A binder for this site on the protein translation factor SUI1 homolog from Liliopsida faces a mixed surface. Helices and neighbouring loops place aromatic and aliphatic side chains among lysines, acids and amides. The chemical problem is to cover the oily parts without stripping water from polar groups and leaving them unpaired.

Target sequence: MSDLDVQVPTAFDPFAEANAEDSGAGAGSKNYVHVRVQQRNGRKSLTTVQGLKKDYSYNKILKDLKKEFCCNGTVVQDPELGQVIQLQGDQRKNVATFLVQAGLAKKESIKIHGF

Starting nanobody sequence: QLQLVESGGGLVQPGGSLRLSCEASGFSSGIHVMFWYRQAPGKQRELVAFINFLGDAEYADSVKGRFTISRDNAKNTVYLQMNSLRPEDTAIYYCVTDKVIDLDDDVYWGKGTPVTVSS

Co-folded model of the target and the binder:
């Protein structure tokens, strides 16, 4: 969602609860969705997605990501990070676009990392 | 071309109910966030309800408990069930979505469906 006609002042923000969880840490501790690429064994790239709302159905998100981008993927449980989506290949742009369009994250709350 | 067509508006008495529909066409996958906005005469547009593709919904405080947004992803259709309508709900109701290509987004608005709550 860009700065178009939807900039009308509102009494509510669909993502406000994700931002409110950061209330005690100050300006630099915003909750972001992190999209990373890493290369394993010098051959295959792996895209990871971390930081989506805990209440979301990650398996549904993964199913549609795999269908949309024709790639393999899995959800991994991390003791500190919670659920992390992993996709085969460099899917950074594809995933970020999907998350915004699907209403799962604000554009400004996504950090794209890696190469 | 992506198009949004609202229907179901009309004249209703206070305390009555209406169900708005919004049918989206021209989507390649049908995976889109959907919004309902409204604009009363002489006022700014305001966000009424939001639903993501998973079906998670959020509402403006002014309509919580009275309005329910839902979606049928197979039909690319979003509904707004409006109960216990009040005169202040009188507005043109717009269905809105976001189409995103390479992180560039275009916001699409329907033509609107008028709702009048009056005795």
């Amino acid at each position: 969602m860009s700065d178009l006609d939807v900039q009308v002042p509102t009494a509510f923000d669909p993502f406000a609860e994700a931002n409110a969880e950061d209330s005690g840490a100050g300006a630099g501790s915003k909750n972001y969705v992190h999209v990373r690429v890493q290369q394993r064994n010098g051959r295959k790239s792996l895209t990871t997605v971390q930081g989506l709302k805990k209440d979301y159905s990650y398996n549904k998100i993964l199913k549609d990501l795999k269908k949309e981008f024709c790639c393999n993927g899995t959800v991994v449980q991390d003791p500190e990070l919670g659920q992390v989506i992993q996709l085969q290949g460099d899917q950074r742009k594809n995933v970020a676009t999907f998350l915004v369009q699907a209403g799962l994250a604000k554009k400004e709350s996504i950090k794209i990392h890696g190469f | 071309q992506l198009q949004l067509v609202e229907s179901g508006g009309g004249l209703v008495q206070p305390g009555g109910s209406l169900r708005l529909s919004c049918e989206a066409s021209g989507f390649s996958s049908g995976i889109h966030v959907m919004f309902w906005y409204r604009q009363a005469p002489g006022k700014q547009r305001e966000l009424v309800a939001f639903i993501n593709f998973l079906g998670d919904a959020e509402y403006a405080d002014s309509v919580k408990g009275r309005f329910t947004i839902s979606r049928d992803n197979a039909k690319n259709t979003v509904y707004l069930q409006m109960n216990s309508l009040r005169p202040e709900d009188t507005a043109i109701y717009y269905c809105v979505t976001d189409k995103v290509i390479d992180l560039d987004d275009d916001v699409y608005w329907g033509k609107g469906t008028p709702v009048t709550v009056s005795s």

All structures and binding effects here come from a computer model, not from measurement. Residues are numbered sequentially along each chain, not by an antibody scheme. Every swap is in the binder, whose binding loops are CDR1, CDR2 and CDR3, and each mutant is compared with the parent, the best design up to that point.

## Mutant 1: D98Y

What happens when D98Y replaces a CDR3 acid with an aromatic ring?

Result: The swap is predicted to strengthen binding. D98 only grazes target V100 and Q101, whereas Y98 makes a backbone hydrogen bond to Q101. A neutral residue may suit this uncharged spot better than an acid. Although binder Y37 and F53 lose some packing, the mutant becomes the parent.

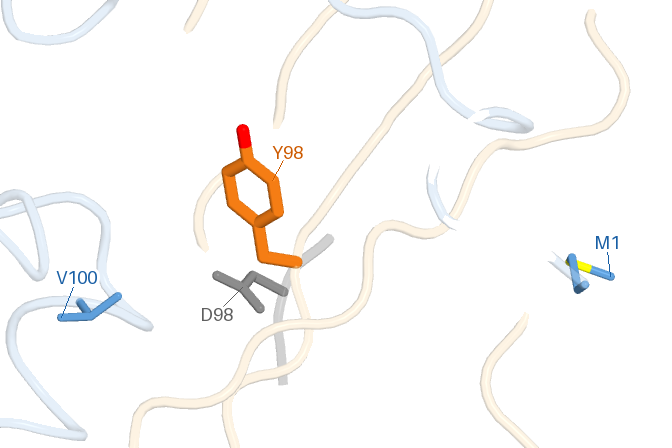
D98Y is shown with the old side chain in gray, the new one in orange, and target M1 and V100 in blue. Each close-up shows one of several predicted models, with close polar atoms joined by dashes; a bond that most other predictions lack is treated as absent in the text.

## Mutant 2: D56E

Does lengthening a CDR2 acid with D56E make a difference?

Result: Computed binding stays about level, and the parent is kept. Either acid rests against target Y56. A salt bridge appears between binder D105 and target K107, but brings no clear benefit.

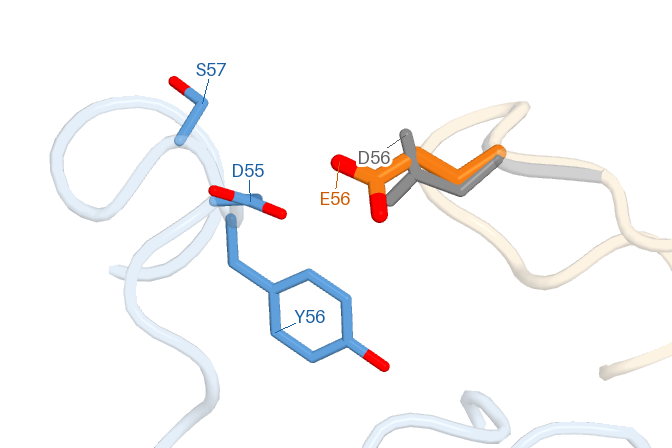
D56E is shown beside target D55, Y56 and S57.

## Mutant 3: N52F

How does N52F, from a small amide to a phenyl ring in CDR2, fare?

Result: By the model, this mutant is far less likely to bind, and it is dropped. N52 lies against target G103, while the mutant cannot be placed on the target with confidence. Glycine allows a close approach, so there may be no room for a ring.

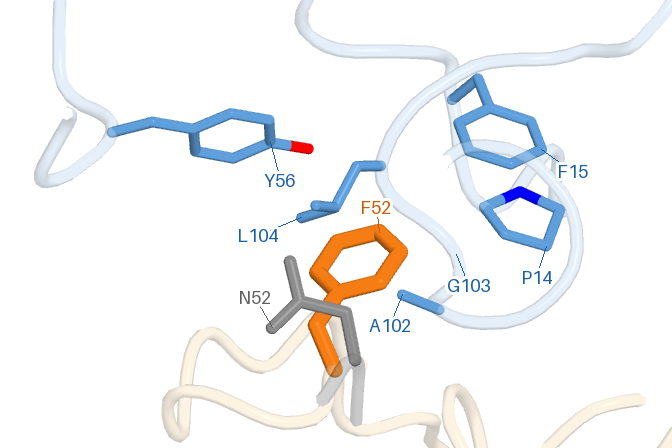
N52F is laid onto the parent's pose, with target P14, F15, Y56, A102, G103 and L104.

## Mutant 4: D105I

D105I trades a CDR3 acid for a branched hydrocarbon. What follows?

Result: Computed binding goes up. D105 has no lasting partner in the parent, but I105 settles against target V100, and binder V107 picks up target V8. Covering these nonpolar groups plausibly outweighs the packing lost elsewhere, including that of binder L47 with target P14. D105I joins D98Y in the parent.

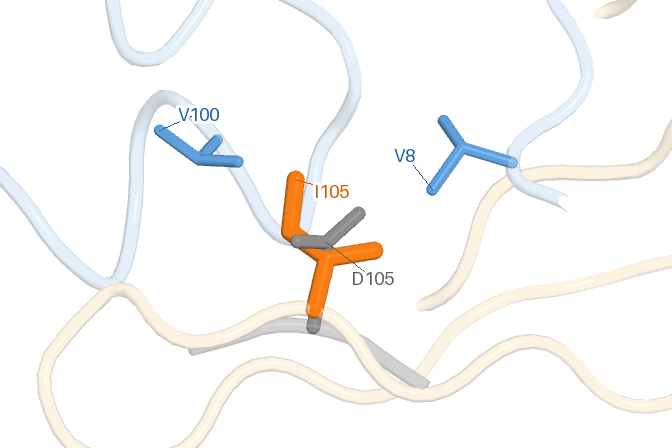
D105I appears with target V8 and V100.

## Mutant 5: V33I

What does one extra carbon in CDR1, through V33I, do?

Result: It is expected to hurt, so V33 stays. Valine touches target A102, while isoleucine meets target G103 and forms a backbone-to-backbone hydrogen bond with target Q101. Binder F53 and L54 also gain contact with target K60. These contacts do not explain the decline.

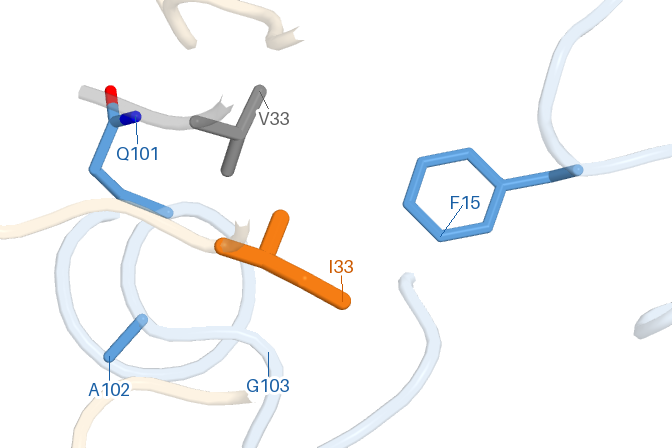
V33I is drawn with target F15, Q101, A102 and G103.

## Mutant 6: F53V

F53V exchanges a CDR2 ring for a short, branched side chain. What is the effect?

Result: The swap is predicted to weaken binding and is not kept. Both residues touch target A102 and hydrogen-bond to it through the backbone, and valine adds target L104. Elsewhere, binder Y37 loses target P9. The local contacts give no clear cause, though valine may fill the space less fully.

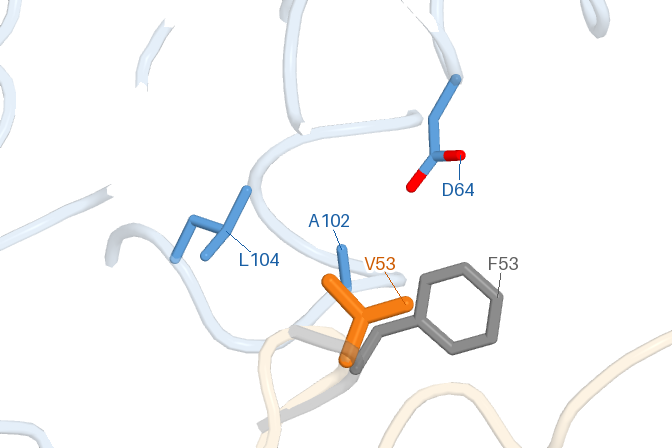
F53V is shown near target D64, A102 and L104.

## Mutant 7: F53Y

What if F53Y adds a hydroxyl to that same ring?

Result: Computed binding rises sharply. Y53 retains the backbone bond and packing with target A102, gains a hydrogen bond to target D64, and lies against target F98 and L104. Tyrosine seems to match both sides of this site, offering a ring to the oily residues and a hydroxyl to the acid. The parent now carries D98Y, D105I and F53Y.

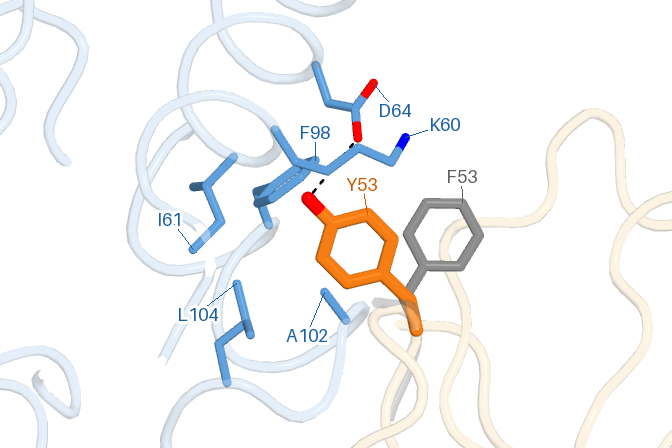
F53Y is shown among target K60, I61, D64, F98, A102 and L104.

## Mutant 8: Y59L

How does the design respond to Y59L, from aromatic to aliphatic in CDR2?

Result: The model sees little difference, and the parent stands. Y59 only brushes target F15, and L59 is just as marginal at target F12, suggesting a peripheral position. The salt bridge from binder E58 to target K53 disappears without evident cost.

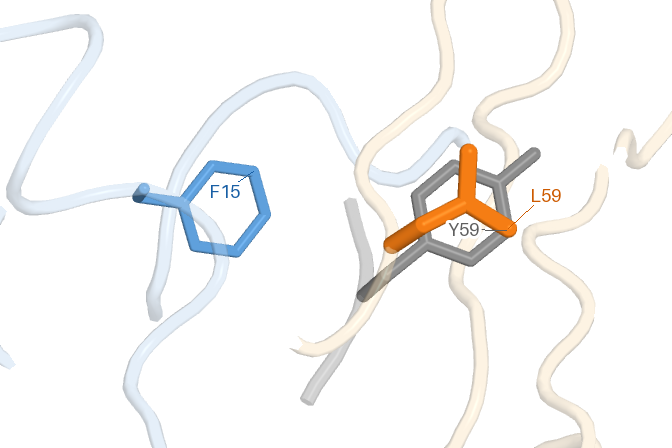
Y59L appears beside target F15.

## Mutant 9: L103Y

L103Y puts a ring in place of a CDR3 leucine. Does the prediction move?

Result: Predicted binding is essentially unchanged, so L103 remains. Leucine touches target A96 and makes backbone hydrogen bonds to target T97 and K107. Tyrosine spreads over those residues and target K93, but loses the bond to T97, while binder D102 loses K93. The gains and losses may cancel.

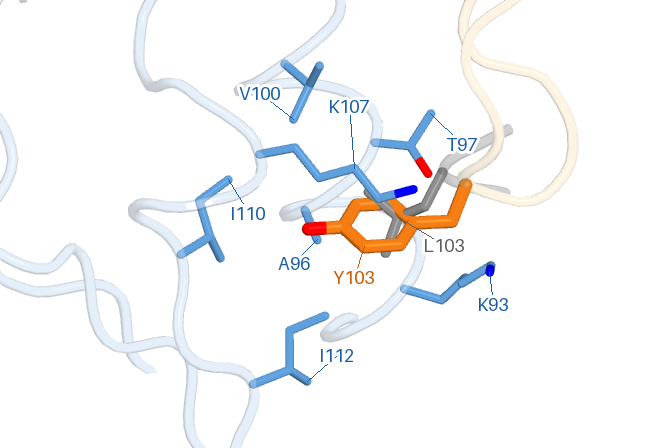
L103Y is drawn with target residues including K93, A96, T97 and K107.

## Mutant 10: E58Q

What comes of neutralizing a CDR2 charge with E58Q?

Result: The swap is expected neither to help nor to hurt, and is not carried forward. E58 contacts target F15 and pairs with target K53, whereas Q58 touches target P14. As in mutant 8, the salt bridge looks dispensable, perhaps because water competes for both charges.

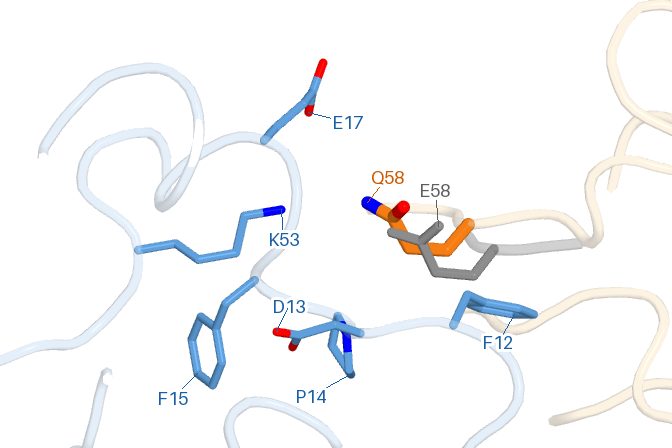
E58Q is shown with target residues including P14, F15, E17 and K53.

## Mutant 11: V100K

V100K brings a long, positive side chain into CDR3. How does it do?

Result: Computed binding goes down, and the parent is retained. Binder V100 fits against target T97, V100 and Q101. Lysine keeps the backbone bond to Q101 but packs only against T97, and binder Y98 loses its hydrogen bonds to the target. A charged chain is probably a poorer cover for this neutral stretch of helix.

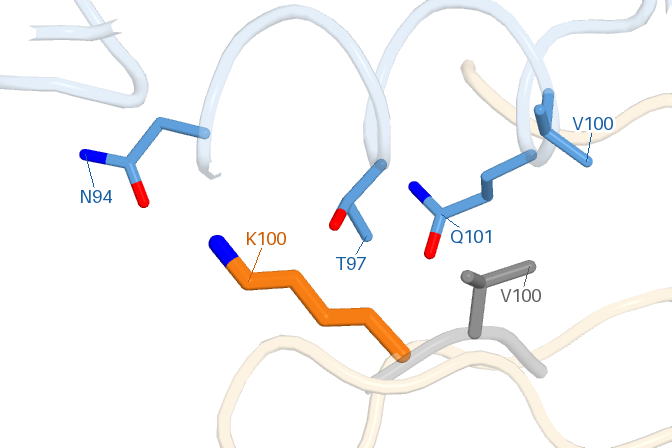
V100K appears with target N94, T97, V100 and Q101.

## Mutant 12: F35Y

Does adding a hydroxyl in CDR1, through F35Y, matter?

Result: By the model, the mutant is about as likely to bind as the parent, which stays. F35 touches target P9, while Y35 finds no stable partner. That contact with the proline apparently contributes little.

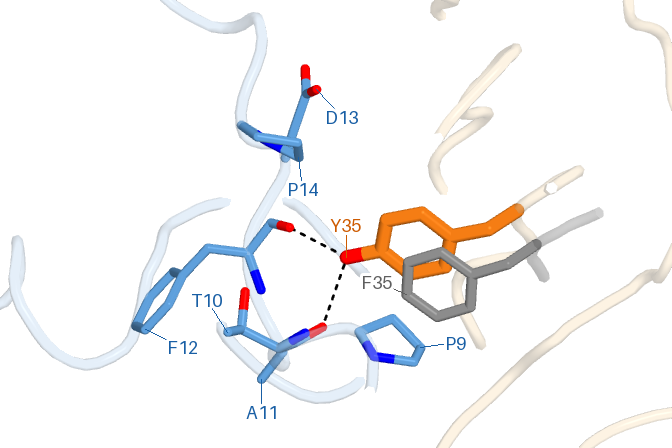
F35Y is shown along the target loop from P9 to P14.

## Mutant 13: I31L

I31L moves the branch point of a CDR1 side chain. What is the outcome?

Result: Computed binding holds steady, and I31 is kept. Isoleucine meets target E68, F98 and A102, but leucine reaches only E68. A new hydrogen bond from binder H32 to target Q101 may help offset the loss.

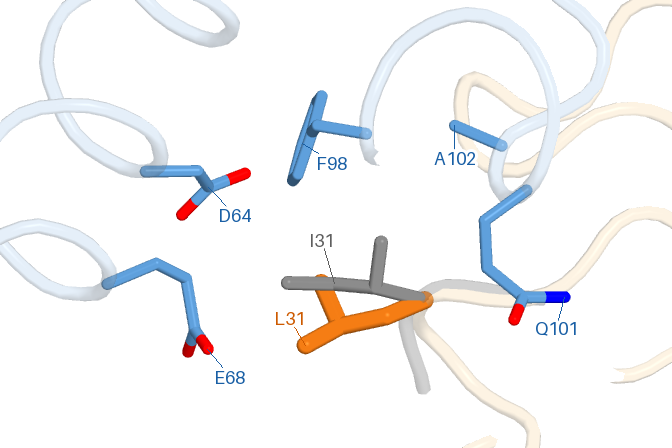
I31L is drawn with target D64, E68, F98, Q101 and A102.

## Mutant 14: V100H

What happens when V100H places an imidazole ring in CDR3?

Result: The model rates this mutant less likely to bind, so valine stays. Histidine still touches target T97 and Q101 and hydrogen-bonds to the latter, but it misses target V100. Binder I31 also loses its packing. Lysine gives up the same target valine, which suggests that a compact nonpolar residue fits better here.

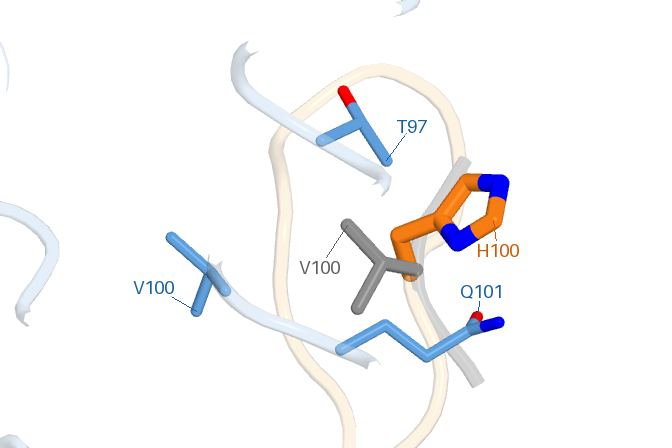
V100H is shown beside target T97, V100 and Q101.

## Mutant 15: I31F

How does an aromatic residue fare in CDR1 with I31F?

Result: No clear change in binding is predicted, and the parent continues. Phenylalanine keeps target E68 and F98 and trades target A102 for D64. Taken with I31L, this suggests that the position accepts several hydrophobic shapes.

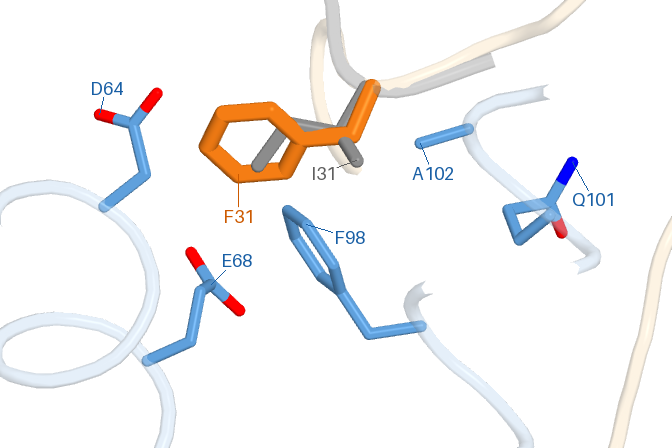
I31F appears among target D64, E68, F98, Q101 and A102.

## Mutant 16: Y98A

Y98A trims a CDR3 tyrosine to a methyl group. What does that do?

Result: Computed binding is about the same, and Y98 stays in the parent. Alanine gives up packing with target V100 and Q101 and a hydrogen bond to that valine's backbone, but keeps the backbone bond to Q101. The benefit of D98Y may therefore owe more to removing the acid than to adding the ring. However, the binder also shifts on the target, so new contacts could be compensating.

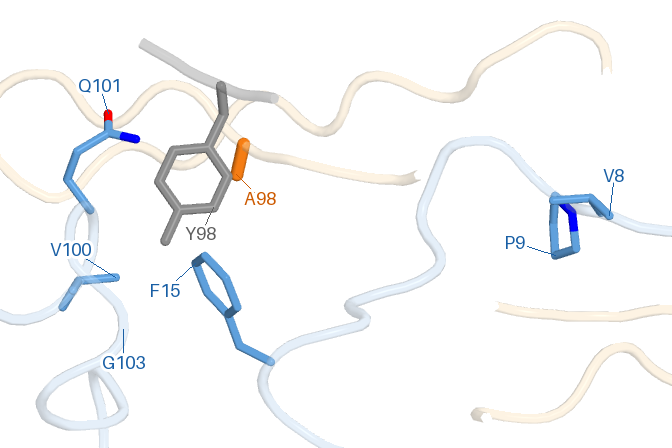
Y98A is shown with target V8, P9, F15, V100, Q101 and G103.

## Mutant 17: Y53N

What follows when Y53N replaces a CDR2 tyrosine with a small amide?

Result: The swap is predicted to weaken binding greatly and is rejected. N53 holds on to target A102, backbone bond included, but loses the hydrogen bond to target D64 and the packing with target F98 and L104. Asparagine is polar, but probably too short to stand in for tyrosine.

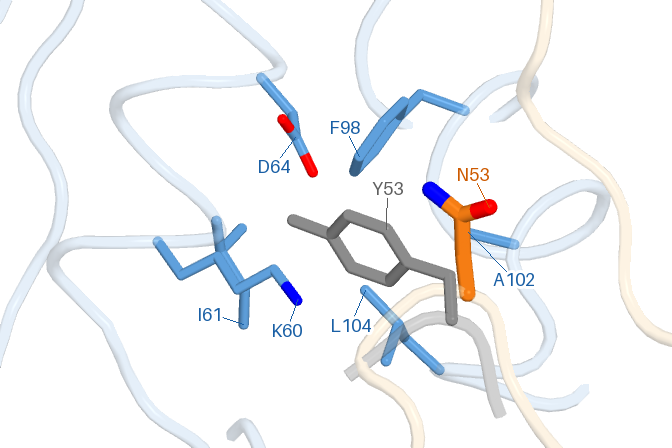
Y53N is drawn with target K60, I61, D64, F98, A102 and L104.

## What this target wants

The best design overall is mutant 7, which combines F53Y, D98Y and D105I and is predicted to bind far better than the start.

Final sequence: QLQLVESGGGLVQPGGSLRLSCEASGFSSGIHVMFWYRQAPGKQRELVAFINYLGDAEYADSVKGRFTISRDNAKNTVYLQMNSLRPEDTAIYYCVTYKVIDLDIDVYWGKGTPVTVSS

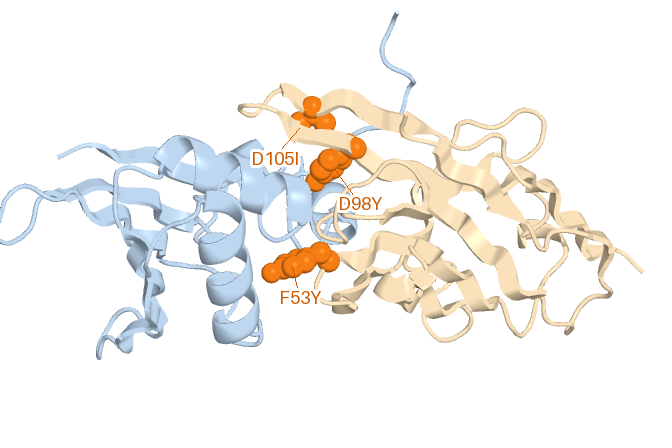
The whole final complex is shown with the target in pale blue, the binder in pale orange, and side chains that differ from the start as orange spheres.

The predictions favor a binder that grips the target from T97 to L104 with both CDR2 and CDR3. The clearest preference is for tyrosine at binder position 53, with its ring against target F98, A102 and L104 and a hydrogen bond to target D64. Next door, the small N52 suits the close approach to target G103.

In CDR3, the model favors valine at 100 and isoleucine at 105, both covering target V100. Binder position 98 does well with either tyrosine or alanine, neutral residues that keep a backbone bond to target Q101. Binder positions 31, 35, 56, 58, 59 and 103 tolerate the swaps tried without gaining from them.

On the binder, the predictions argue against a bulky ring at 52, short side chains at 53, lysine or histidine at 100, aspartate at 98 or 105, and isoleucine in place of valine at 33.